Side-chain changes in a minibinder against UPF0225 protein ENH92_05870

The site on UPF0225 protein ENH92_05870, from Pseudomonadota, posed a mixed chemical problem. A binder had to cover aromatic and aliphatic side chains while meeting an acidic loop and a tail rich in arginine and lysine. All structures and binding outcomes described here were predicted by computation, and none was measured.

Target sequence: MNSNLCPCGSKHLFNECCGPIIEGQLTALTAEMLMRSRYSAFVLKDSKYLSLSWHPSTRPLEIDLESEPLEWLGLSVIEARNGGKDDLEGMVKFRARFEHHGKPGELVENSRFIREGERWFYLDGEPPADRSSAKVGRNEPCPCGSGKKYKRCCGG

Starting minibinder, 67 residues: QSMLELVREMKRIMGFTFPIMYYQLDYIEEELENPEDMDEEDEEYVEELFEYLLKRFEKMFGKFRRQ

Modelled complex:
């Protein structure tokens, strides 16, 4: 085994970062800590923790991680607005990179969190108002040479 | 009510949780926002993908309120 570093990219050991939170030994003190723990739970496929950390008002009936096989490549927190130890609400903007069927992808999202009592919960997320992605002509032949439109090949 | 409205609502509810579905819904949203750029193959692909994603979404989150 190469390392016990936390998948969330904090550069701390998993057992000193997201592990205790996911295992229920500690609570996330901030919205950002909750968001990092949920990312780690996605990497570990821990659907129980994802459900427990999800606010009941938006929680899915079932969490299906098997239909979406992907490899998480990293998390970068871009911004946290509110969500501190004394706040009741928070927003965390992040970039999560992944690979799916050999194709790289990334998700940039502004996630909302609320605190009830001493516990933070994930509520929902919105894409950022501005989408800053460069696009090859979507209907052009894919540069990989497949003959498919870019939007249905490397761009999709 | 419309496919575009449903796509947007599904994206809002799912957020970070299901990034592949989110990405696929984003693809559909862009097509529907630029319908003049779709040929028949694009339209068939969008409809098939939407039906697949809607079925999967409803399994996890329950059925939408419908008009």

Each variant was made from the running best, and its changes were carried forward only if it ranked better.

The first variant put asparagine in place of the binder's Ile20 and threonine in place of Asp37, and it ranked worse. Ile20, in the second helix, had rested against target Glu68, Leu70, Phe98 and His100, while the loop residue Asp37 only grazed the target. The variant could not be placed reliably, so a loss of nonpolar contact was only a plausible explanation.

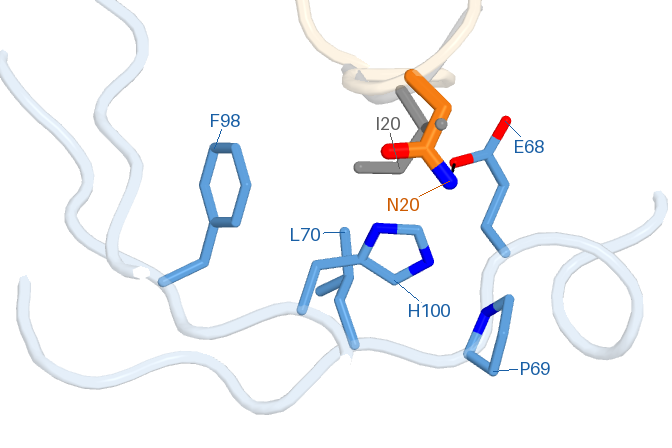
Asparagine (orange) in place of binder Ile20 (gray), with target Glu68, Leu70, Phe98 and His100 in blue. Throughout, dashed lines are the polar contacts of just the one model drawn; the text follows the consensus of the predictions, so the two can differ.

Lysine in place of Met60, in the binder's third helix, was predicted to be deleterious. Methionine had lain against target Glu62 and Asp64, with backbone hydrogen bonds to Leu61 and Glu62. A positive charge might have seemed suited to this acidic loop, but no dependable binding geometry emerged to show what lysine did.

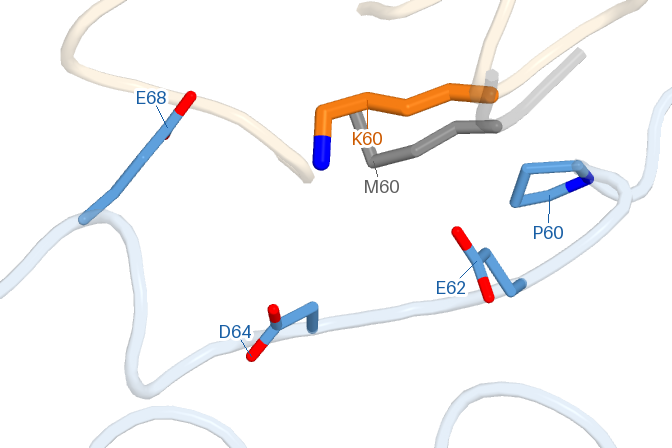
Lysine in place of binder Met60, with target Pro60, Glu62, Asp64 and Glu68.

With asparagine in place of the binder's loop residue Thr17, the design ranked better and became the running best. Asparagine kept threonine's contacts with target Phe42 and Trp54, reached Tyr122, and hydrogen-bonded to Arg38 and Tyr122. Its longer amide probably satisfied polar groups that threonine could not reach.

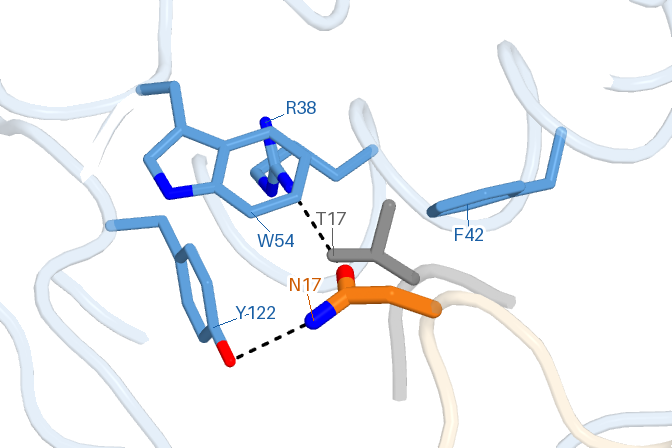
Asparagine in place of binder Thr17, with target Arg38, Phe42, Trp54 and Tyr122.

Next came glycine in place of Phe16 and glutamate in place of Asp37, both in binder loops. The variant was predicted to bind more tightly, and both changes were kept. Glycine retained the backbone hydrogen bond to target Glu109 but gave up the ring's contacts, including Tyr39, Phe42, Trp72 and Phe94. Glutamate, like aspartate, only brushed target Asn139 and Lys151. The contacts did not explain the gain.

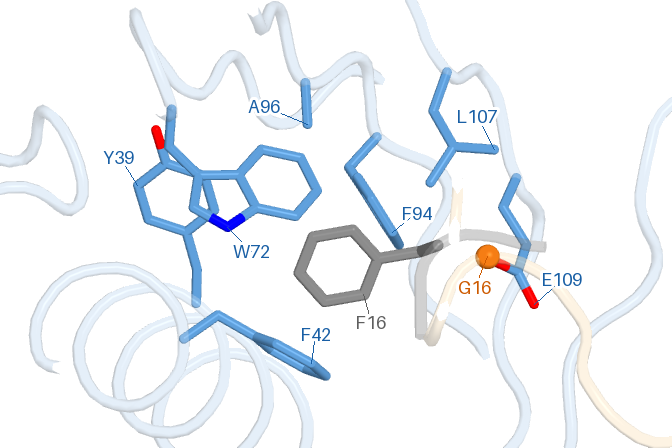
Glycine in place of binder Phe16, with target Tyr39, Phe42, Trp72, Phe94 and Glu109.

Alanine in place of binder Gly16, together with phenylalanine in place of Glu31 in the second helix, was predicted to be neutral. Alanine added contact with target Phe94, Leu107 and Glu109, while phenylalanine lay against target Arg138 and Lys151 without glutamate's salt bridges. The effects may have cancelled, or both may have been small.

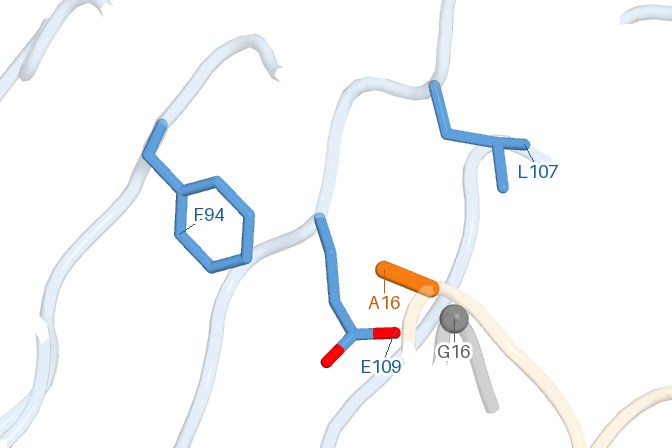
Alanine in place of binder Gly16, with target Phe94, Leu107 and Glu109.

On its own, glutamine in place of binder Glu31 left the ranking about the same. The salt bridges to target Arg138 and Lys151 gave way to glancing contact, suggesting that this charge was dispensable in that design.

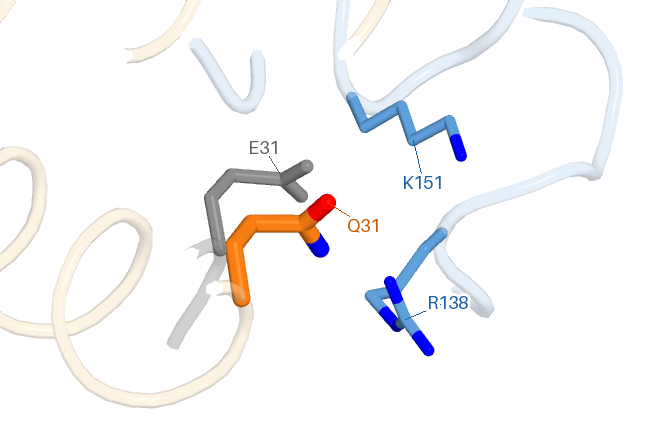
Glutamine in place of binder Glu31, with target Arg138 and Lys151.

A binder with threonine in place of Ile20 and phenylalanine in place of Met60 ranked far worse. The smaller, more polar threonine still touched target Glu68 but lost Leu70 and His100. Phenylalanine stayed against the target's acidic loop but lost the backbone hydrogen bond to Glu62. Either change could have caused the drop.

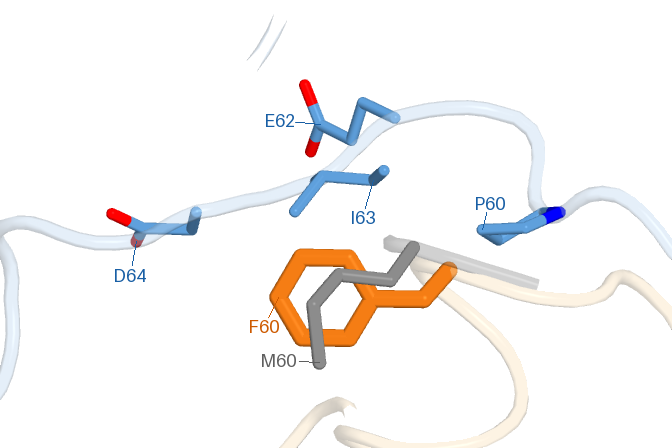
Phenylalanine in place of binder Met60, with target Pro60, Glu62, Ile63 and Asp64.

Tyrosine in place of the binder's loop residue Phe18, with phenylalanine in place of Tyr23 in the second helix, was predicted to be deleterious. Adding a hydroxyl at position 18 loosened its contact with the nonpolar target Ile63. Removing one at position 23 preserved contact with target Phe98 but cost a hydrogen bond to the Glu106 backbone. The two effects were not separated.

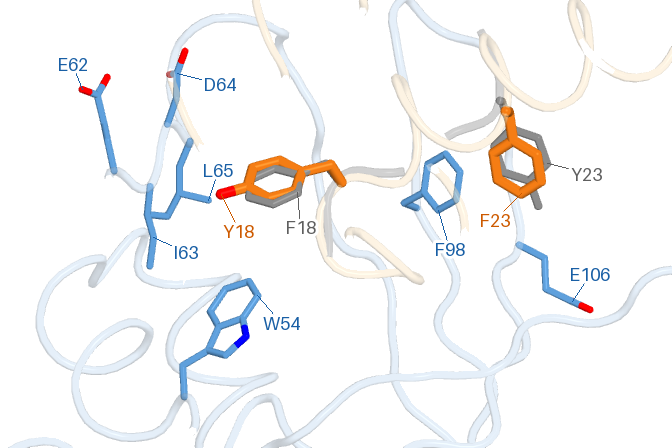
Tyrosine in place of binder Phe18 and phenylalanine in place of Tyr23, with target Trp54, Ile63, Phe98 and Glu106.

Arginine in place of Ile13, in the binder's first helix, and phenylalanine in place of Tyr27, in its second, were together predicted to be beneficial, and both were carried forward. Arginine skimmed target Trp54, where isoleucine had made no lasting contact, and either ring at position 27 leaned on target Lys151. Elsewhere, binder Tyr22 gained a hydrogen bond to the target's Pro127 backbone and binder Asp26 met target Ala129, while binder Tyr23 left target Phe98 and Glu106. The gain may have come from this rearrangement, but neither change could be credited alone.

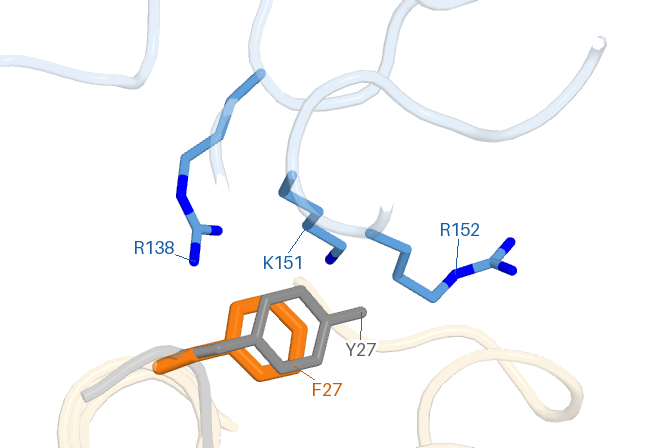
Phenylalanine in place of binder Tyr27, with target Arg138, Lys151 and Arg152.

With arginine in place of Gly15 and methionine in place of Tyr22, the binder was predicted to bind more weakly. The loop arginine engaged target Gly125 and Pro127, which glycine had hardly reached. Methionine, however, lost tyrosine's ring contact and hydrogen bond with Pro127, and the salt bridge from binder Glu29 to target Arg131 disappeared. These losses may have outweighed the new contacts.

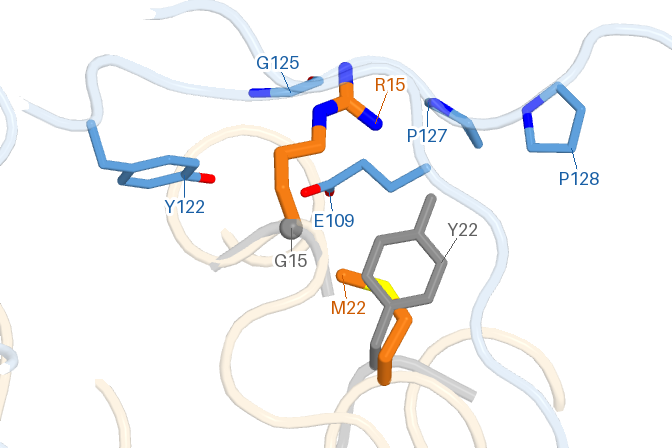
Arginine in place of binder Gly15 and methionine in place of Tyr22, with target Glu109, Gly125 and Pro127.

Threonine in place of binder Glu31 ranked worse. The salt bridges to target Arg138 and Lys151 vanished, but glutamine had earlier shed them without penalty, so charge alone was an unlikely explanation. The short, branched threonine kept no stable target contact and may also have suited the helix less well.

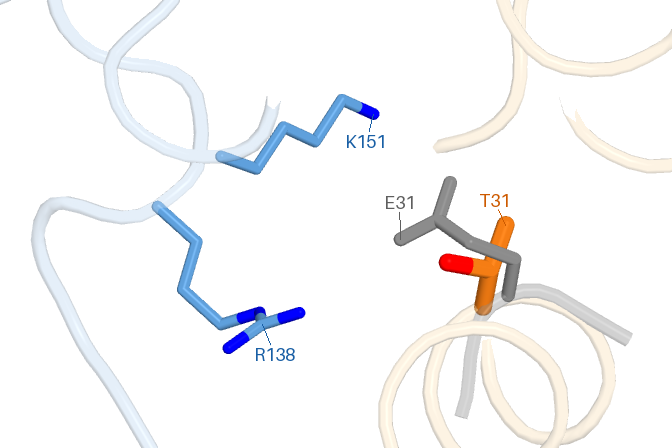
Threonine in place of binder Glu31, with target Arg138 and Lys151.

Pairing arginine in place of binder Tyr23 with histidine in place of Lys59, in the third helix, was predicted to be deleterious. Tyrosine had by now settled against target Asp130, whereas arginine made only marginal contacts. Histidine kept lysine's contact with target Glu62 and added a hydrogen bond, which did not rescue the pair.

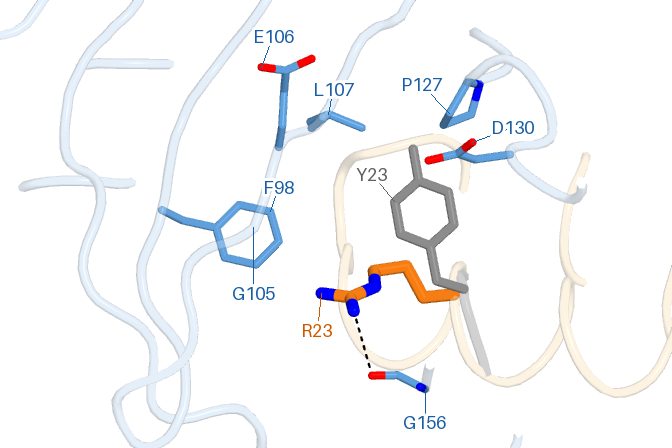
Arginine in place of binder Tyr23, with target Phe98, Gly105, Asp130 and Gly156.

Glutamate in place of binder Tyr23, made alone, ranked worse. It lost the contact with target Asp130 and scarcely reached Phe98 and Glu106, while binder Tyr22 lost its hydrogen bond to target Pro127. An acid was probably a poor substitute for a ring near these target carboxylates.

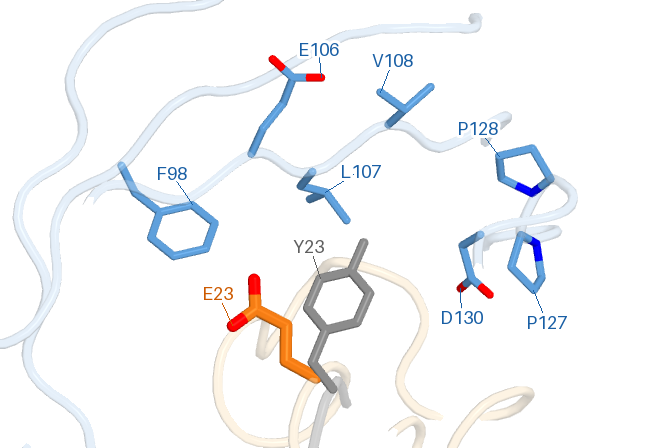
Glutamate in place of binder Tyr23, with target Phe98, Glu106, Pro127 and Asp130.

The variant with glutamine in place of both Glu31 and Phe61 ranked far worse. Binder Gln31 traded its salt bridges for a hydrogen bond to target Lys151. In the third helix, Gln61 kept contact with target Pro60 but lost Trp54. Since Gln31 had been neutral in an earlier design, the lost aromatic contact was the likelier cause, although it was not tested alone.

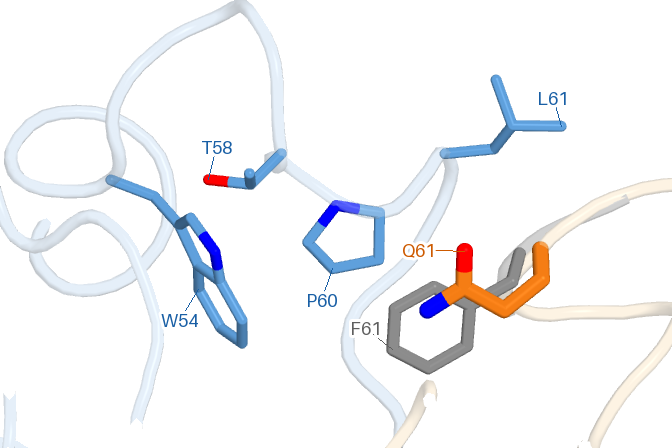
Glutamine in place of binder Phe61, with target Trp54, Thr58, Pro60 and Leu61.

Tryptophan in place of Tyr23 and phenylalanine in place of Glu31 gave a binder predicted to bind more weakly. Tryptophan met target Phe98 instead of Asp130, and phenylalanine touched target Arg138 but gave up Lys151 and the salt bridges. Binder Tyr22 again lost its hydrogen bond, so the bulkier pair may have disturbed the seating of the second helix.

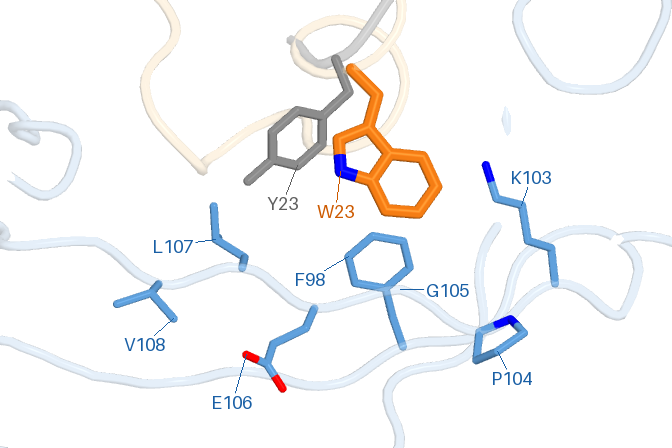
Tryptophan in place of binder Tyr23, with target Phe98, Glu106 and Leu107.

Glutamine in place of Asp42, in the binder's third helix, was predicted to be deleterious. Aspartate had formed salt bridges with target Lys149, Lys151 and Arg152. Glutamine held no persistent contact and the binder shifted on the target, suggesting that the charge had anchored it to this basic cluster.

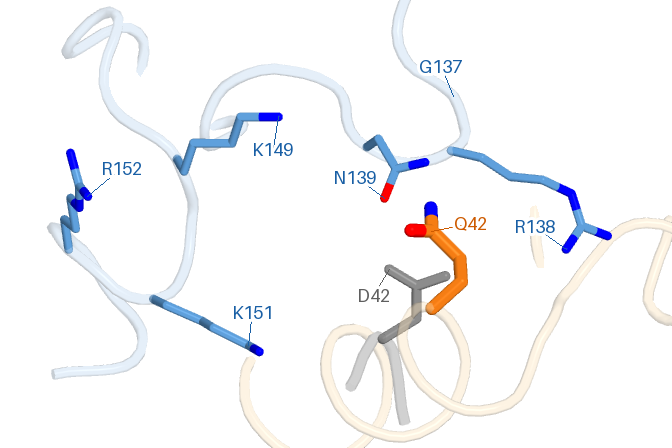
Glutamine in place of binder Asp42, with target Lys149, Lys151 and Arg152.

The overall best design carried Arg13, Gly16, Asn17, Phe27 and Glu37. It ranked far better than the start, and its interface was predicted with confidence.

Final sequence: QSMLELVREMKRRMGGNFPIMYYQLDFIEEELENPEEMDEEDEEYVEELFEYLLKRFEKMFGKFRRQ

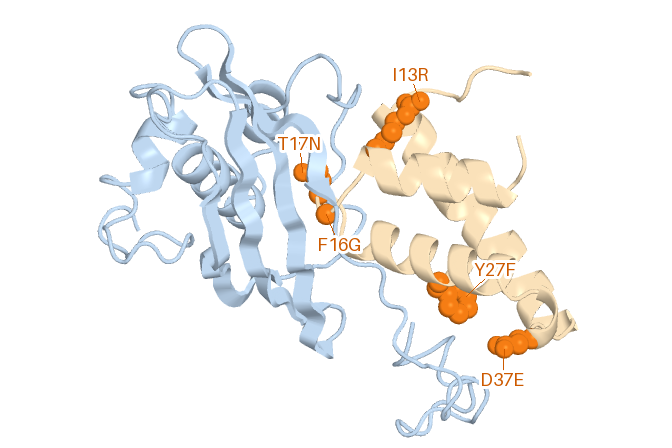
The final complex, with the target pale blue, the binder pale orange and the side chains that differ from the start as orange spheres.

Against the target's aromatic surface, the predictions favored an amide at binder position 17 that could hydrogen-bond to target Arg38 and Tyr122, the only gain traced to a single change. Position 16 did not need a large side chain. The predictions also favored keeping the binder's nonpolar Phe18, Ile20, Met60 and Phe61 and its tyrosines at 22 and 23, although of these only positions 23 and 60 were changed alone.

Toward the target's basic tail, the predictions favored an acidic binder face, with the clearest need at Asp42, while position 31 accepted glutamate or, in an earlier design, glutamine. They argued against neutralizing Asp42 and against threonine at 31, lysine at 60 or glutamate at 23. Less directly, they argued against polar replacements for Ile20 and Phe61.